Engineer: The target is a type II toxin-antitoxin system PemK/MazF family toxin from Actinomycetota.

Target sequence: MRGELQWAEFVHDDGTVKRRPVLELSALELTAPFVVPATTTVRGLPSEVSLAGYGVRGVLNTLAAGPIRRDSLVEVIGFVDQPLLDEVCAALAWTTGCR

Starting minibinder: MRWKVEVADDDGNSLAVFEVPAEVVKDMSPDERIEFFAEEARKRGVEGIDDGDYYLLAKKVPN

Co-folded model of the target and the binder:
């Protein structure tokens, strides 16, 4: 659901599984929702949006935004509000050159 | 009100879950609260806090 922050599982080429928080941006209930993953590596770029206001260490990294299989979303963390979604959309516009 | 805090390693595995009374951090900014919770995790023996390869999730919950 748009605005939902969740743990997502990412399977690497060597078969290891890592979990990261992701934010769902897609407006529709899709089998491959569009998400923005969180990272603990903070670079201070306009492509990044802080999650500290939601009690989460790190930033959403719009450079890594993309579709993910819905069955990779394994645990709900919480929901963000519209001001954060607007920040993420602005950061994504910067990342894609659409501003 | 209290903060329920979970710390996870960079693979997403839970390392600790603990609570902090909201009064303890009431005058802190969001970034300051996260640093306080990370230090609490260090005091509790969570490894890897100094390396920065961990997730920390804090949610304010009713008593």
């Amino acid at each position: 659901m748009r605005g939902e922050l969740q743990w997502a599982e990412f399977v690497h080429d060597d078969g290891t599984v890592k979990r990261r928080p992701v934010l769902e941006l897609s407006a529709l209930e899709l089998t491959a929702p569009f998400v923005v993953p969180a990272t603990t590596t903070v670079r201070g770029l306009p492509s990044e949006v802080s999650l500290a206001g939601y009690g989460v260490r790190g930033v959403l990294n719009t450079l890594a935004a993309g579709p993910i299989r819905r069955d990779s979303l394994v645990e709900v963390i919480g929901f963000v509000d519209q001001p954060l979604l607007d920040e993420v959309c602005a950061a994504l516009a910067w990342t894609t050159g659409c501003r | 009100m209290r903060w329920k805090v979970e710390v996870a390693d960079d693979d997403g595995n839970s390392l600790a879950v603990f609570e902090v009374p909201a009064e303890v951090v009431k005058d802190m900014s969001p970034d300051e609260r996260i640093e306080f919770f990370a230090e609490e995790a260090r005091k509790r023996g969570v490894e890897g806090i100094d390396d920065g390869d961990y997730y920390l999730l804090a949610k304010k919950v009713p008593n």

Analyst: All structures and binding changes here are computed predictions, not laboratory measurements.

Engineer: What does L56N in the binder do to the strength of the complex?

Analyst: It is predicted to weaken it greatly. Binder Leu56, on strand 3, lies against target Arg57, and their backbones share a hydrogen bond. With asparagine, the binder has no reliable placement, suggesting that leucine's nonpolar side chain supports this pairing.

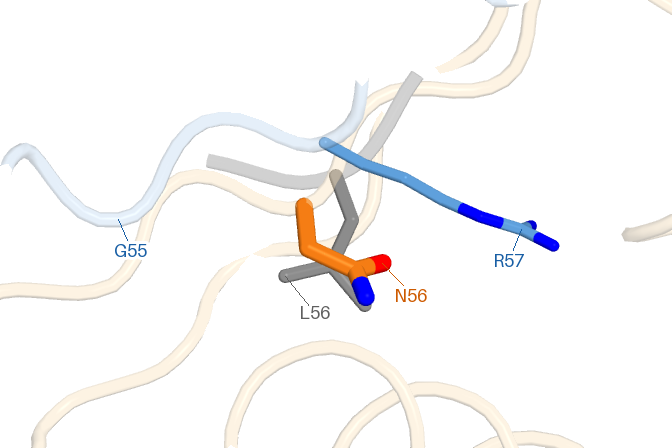
L56N beside target Gly55 and Arg57, with the old side chain gray, the new one orange and target residues blue. These views use one predicted model apiece and draw its polar contacts as dashes; some don't hold up in repeat predictions, and the text doesn't count them.

Engineer: Would L57K with A58V hurt how this binder sticks to the target?

Analyst: Yes, it's predicted to hurt badly. Binder Leu57 nestles against target Trp7, Val56 and Ile77, while binder Ala58 pairs with the backbone of target Gly55. The variant cannot be placed confidently. A charge in that greasy patch may be responsible, but this round doesn't separate the replacements.

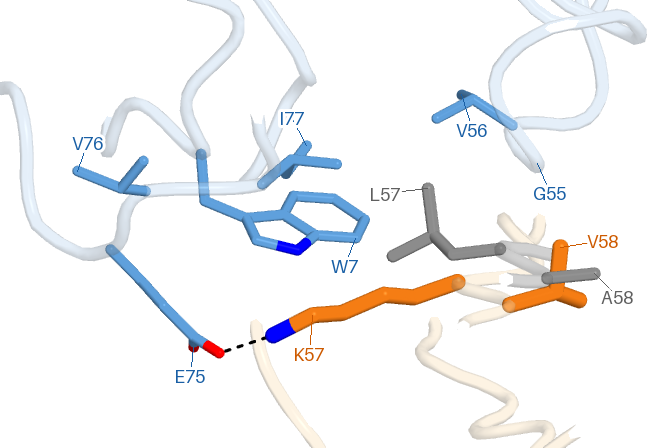
L57K and A58V with target Trp7, Gly55, Val56 and Ile77.

Engineer: Does P30D with K59S do anything to binding at all?

Analyst: Not really, the prediction is neutral, so the starting design remains the running best. Aspartate at binder position 30, in helix 1, touches target Ala52 and Gly53 as proline does. Neither residue at binder position 59 makes lasting contact.

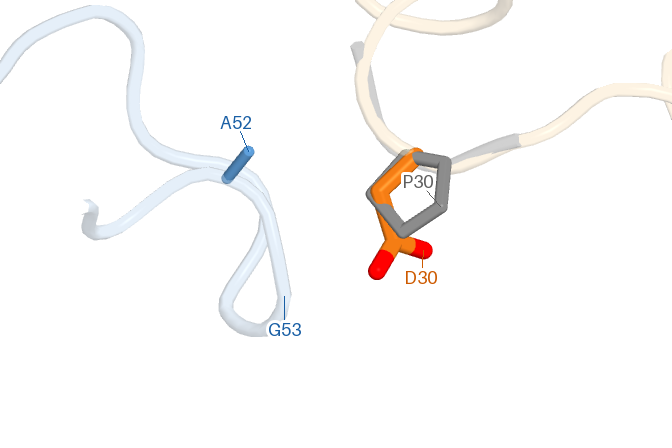
P30D with target Ala52 and Gly53.

Engineer: Comment on whether A58S favours or disfavours binding.

Analyst: It favours predicted binding and becomes the running best. Binder Ala58 rests on target Gly55 and pairs with its backbone. Serine keeps the pairing and adds a hydrogen bond from its hydroxyl to that backbone, which probably explains the gain.

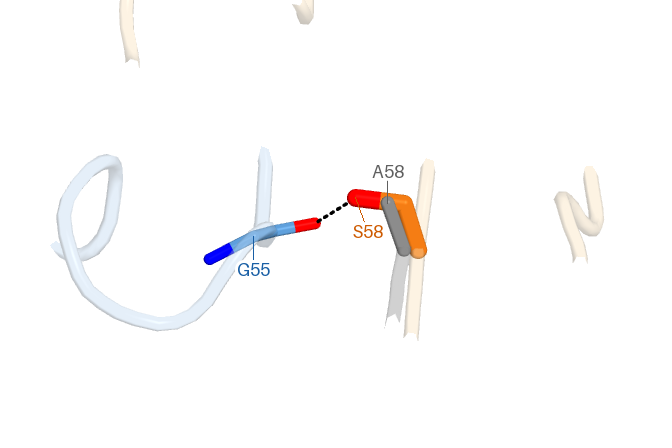
A58S with target Gly55.

Engineer: Does E35D with Y55W leave binding unchanged?

Analyst: No, predicted binding goes up, and both join A58S in the running best. Binder Tyr55, on strand 3, contacts target Trp7, Arg20, Pro21 and Thr40. Tryptophan keeps those, reaches target Ala38 and Thr39, and hydrogen bonds to the backbone of target Arg19. In a binder loop, Asp10 takes over Asp11's backbone bond to target Arg19 and forms a salt bridge with target Lys18, while binder Ala8 and Asp11 lose their packing. The larger ring is the likelier cause, since binder position 35 has no steady contact, but neither replacement is tried alone.

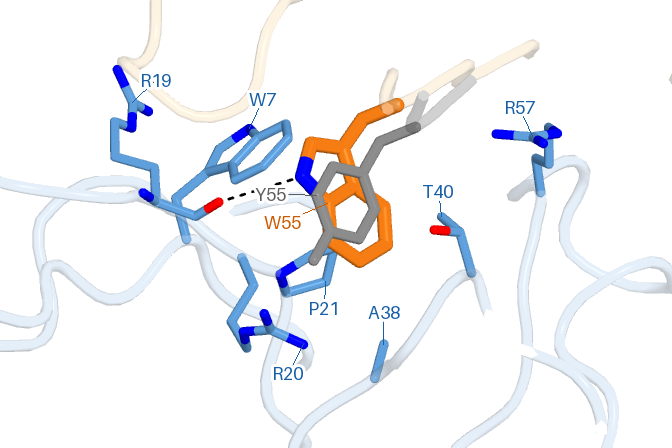
Y55W with target Trp7, Arg19, Arg20, Pro21, Ala38 and Thr40.

Engineer: True or false: L56H makes this a weaker binder.

Analyst: True, it is predicted to be far weaker. Binder Leu56's packing and backbone bond with target Arg57 give way to an uncertain binding arrangement. Histidine, like asparagine, is more polar and differently shaped, so it may fit poorly along the arginine's hydrocarbon stem.

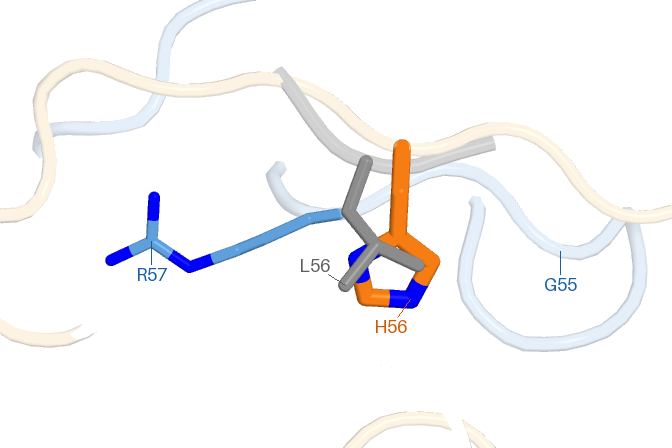
L56H with target Gly55 and Arg57.

Engineer: What does S58Q do to the strength of the complex?

Analyst: It weakens the modelled complex. Glutamine retains the backbone pairing with target Gly55 but loses serine's side-chain hydrogen bond, probably because its polar group extends too far. Binder Trp55 also loses its bond to target Arg19, whose backbone partner shifts from binder Asp10 to Asp11.

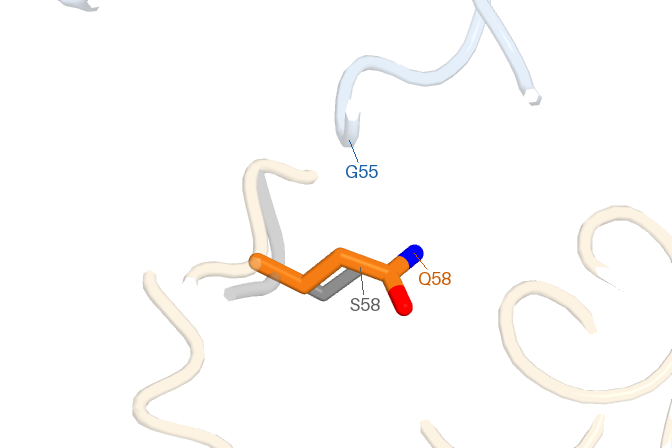
S58Q with target Gly55.

Engineer: Would G52E hurt how the binder sticks?

Analyst: No, no real effect is expected, and it isn't carried forward. Binder position 52, in a loop, hydrogen bonds to target Thr40 and Arg57 through its backbone, which glutamate also supplies. Contacts around target Lys18 and Arg19 rearrange, and some vanish, without evident cost.

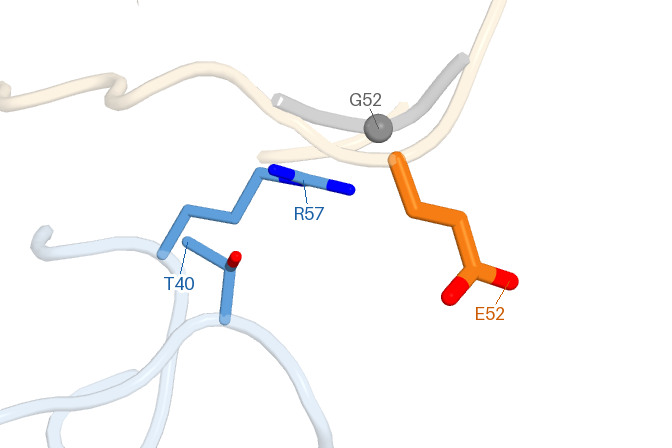
G52E with target Thr40 and Arg57.

Engineer: Does I34V do anything to binding at all?

Analyst: Yes, it weakens predicted binding. Binder Ile34 reaches from helix 1 to target Ala52 and Arg57. Valine, one carbon smaller, touches only the arginine, so the lost reach plausibly matters.

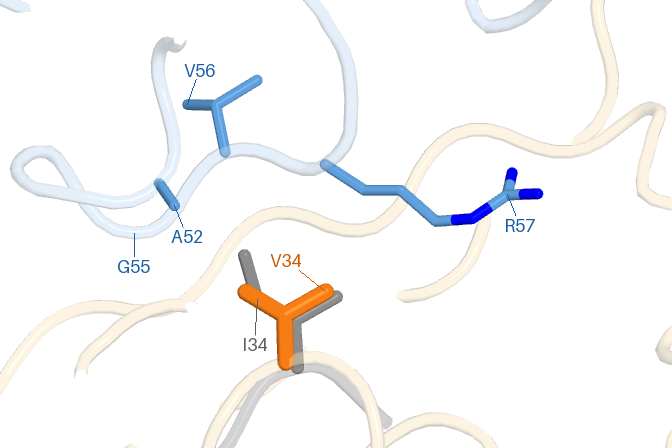
I34V with target Ala52, Gly55, Val56 and Arg57.

Engineer: Comment on whether L57A favours or disfavours binding.

Analyst: It strongly disfavours binding in the prediction. Binder Leu57 sits against target Trp7 and Ile77, whereas alanine only grazes target Gly55 and Val56. A methyl group seems too small to cover that hydrophobic patch.

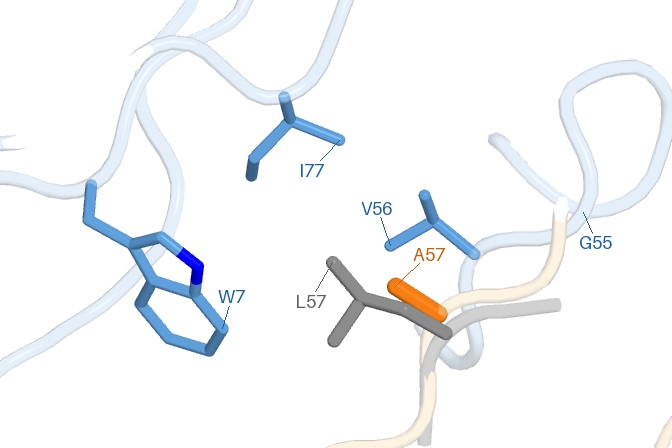
L57A with target Trp7, Gly55, Val56 and Ile77.

Engineer: Does G12E with S58T leave binding unchanged?

Analyst: No, computed binding drops sharply. Binder Gly12 only brushes target Arg19; glutamate forms a salt bridge with it but sits near the binder's own Glu9, a like charge. Binder Thr58 keeps both of serine's hydrogen bonds and presses against target Gly55. Repulsion, lost loop flexibility or crowding by threonine could contribute, but the contacts don't explain the drop or single out either replacement.

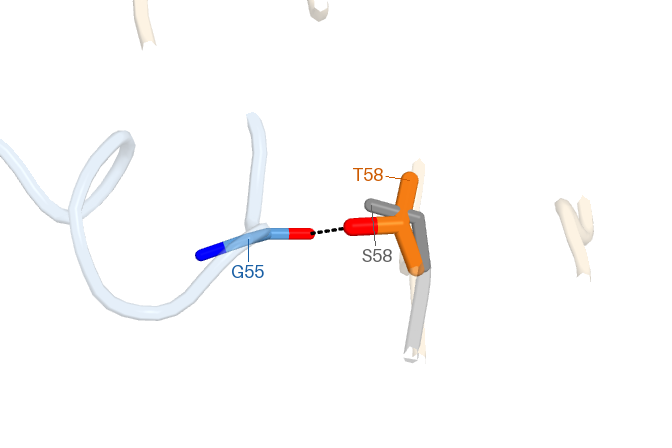
S58T with target Gly55.

Engineer: True or false: L56I with S58Q makes this a weaker binder.

Analyst: True, it is expected to be much weaker. The running best pairs these positions with target Arg57 and Gly55, while the variant finds no dependable position on the target. S58Q alone is less damaging, so isoleucine probably adds to the harm, perhaps because it branches closer to the backbone than leucine.

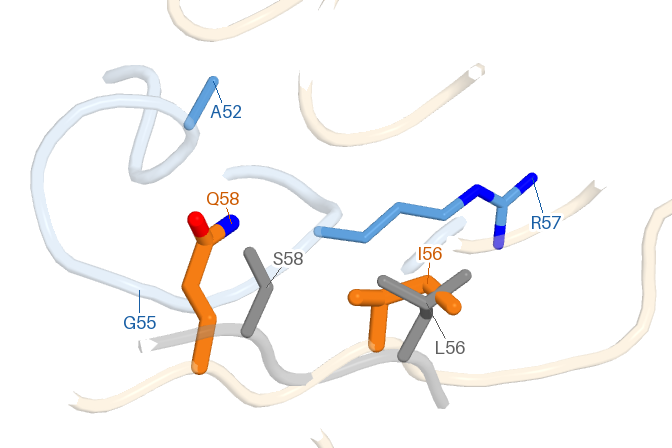
L56I and S58Q with target Ala52, Gly55 and Arg57.

Engineer: What does G52A do to the strength of the complex?

Analyst: It greatly weakens the predicted complex. The binder's backbone here keeps its hydrogen bond to target Thr40 but loses the one to target Arg57. That loss may matter, yet the larger glutamate keeps both, so simple crowding or a need for glycine doesn't fit. Why alanine differs is unclear.

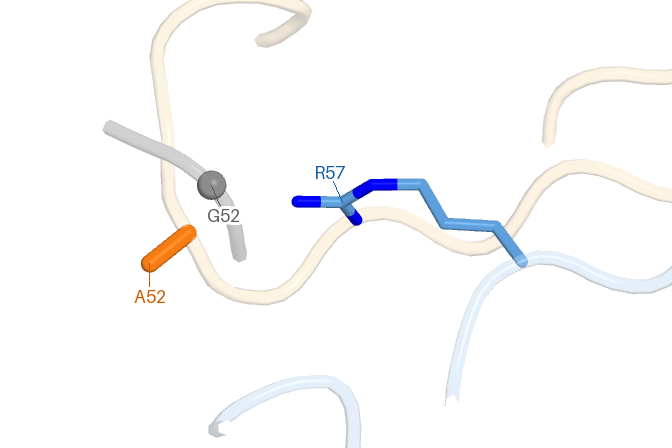
G52A with target Arg57.

Engineer: Would I34Q hurt how the binder sticks?

Analyst: Yes, it's predicted to hurt. Glutamine preserves isoleucine's contacts with target Ala52 and Arg57 and adds a hydrogen bond to that arginine's backbone, but binder Ser58 loses its side-chain bond to target Gly55. The new bond may not repay that loss and the cost of taking an amide out of water.

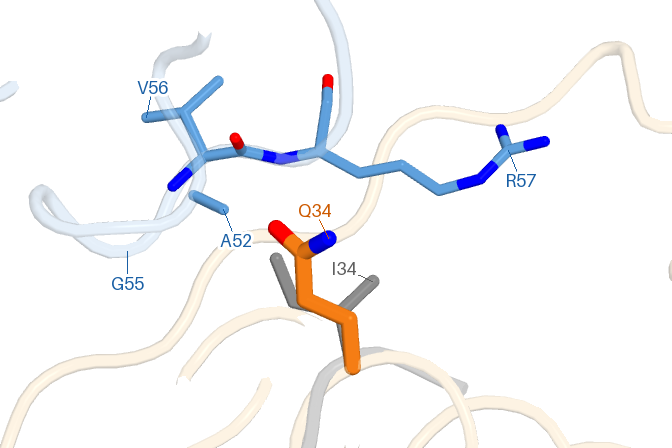
I34Q with target Ala52, Gly55, Val56 and Arg57.

Engineer: Does D10Q do anything to binding at all?

Analyst: Not really, predicted binding is about the same, and the running best keeps Asp10. Glutamine gives up the packing and salt bridge with target Lys18 but retains the backbone bond to target Arg19. That salt bridge therefore looks dispensable.

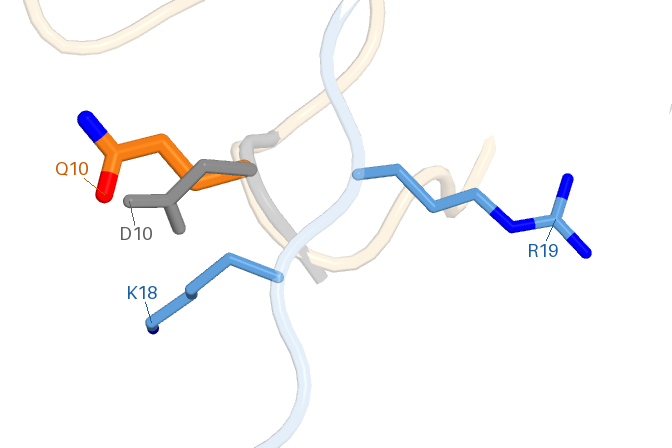
D10Q with target Lys18 and Arg19.

Engineer: Comment on whether D11F favours or disfavours binding.

Analyst: It favours modelled binding and becomes the running best. Binder Asp11 forms a salt bridge with target Lys18; phenylalanine lies against that lysine instead, and binder Asp10 loses its salt bridge too. An aromatic ring along lysine's hydrocarbon chain may be worth more than charge pairs that compete with water.

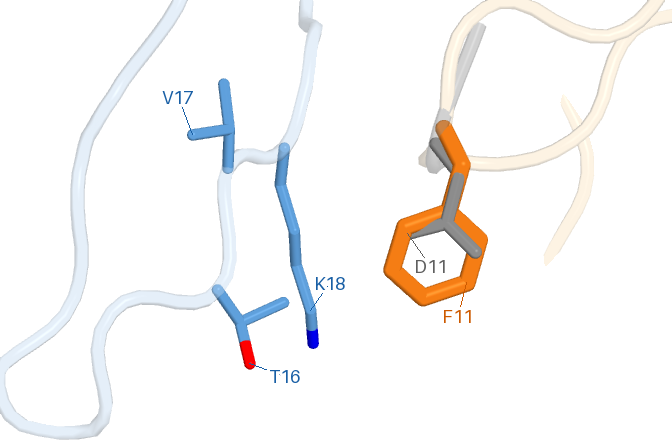
D11F with target Thr16, Val17 and Lys18.

Engineer: Which design is best overall?

Analyst: The one carrying D11F, E35D, Y55W and A58S. Its predicted binding is far better than the starting design's, and its interface is modelled with confidence.

Final sequence: MRWKVEVADDFGNSLAVFEVPAEVVKDMSPDERIDFFAEEARKRGVEGIDDGDYWLLSKKVPN

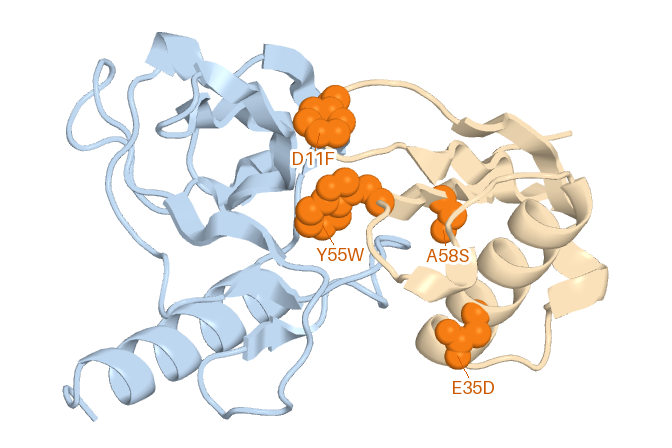
The whole final complex, with the target pale blue, the binder pale orange and side chains that differ from the start as orange spheres.

Engineer: What does this target want from a binder?

Analyst: The predictions favour a binder strand that pairs with the backbone of target Gly55 and Arg57. Along it, they favour leucine at 56 against target Arg57, a sizeable hydrophobic side chain at 57 over target Trp7 and Ile77, and a small hydrogen bond donor, serine, at 58. A broad aromatic at 55 also looks useful, though tryptophan's gain comes together with E35D.

Around that strand, they favour isoleucine's nonpolar reach at binder position 34 and phenylalanine at 11 against target Lys18. Binder Gly52 and Tyr54 hold target Arg57 through hydrogen bonds, while binder positions 10, 30 and 59 tolerate the replacements tried.

They disfavour polar side chains at binder position 56, and probably isoleucine too, along with alanine or probably a charge at 57, glutamine at 58, valine or glutamine at 34, alanine at 52, and G12E combined with S58T. An extra hydrogen bond or salt bridge does not by itself ensure better predicted binding.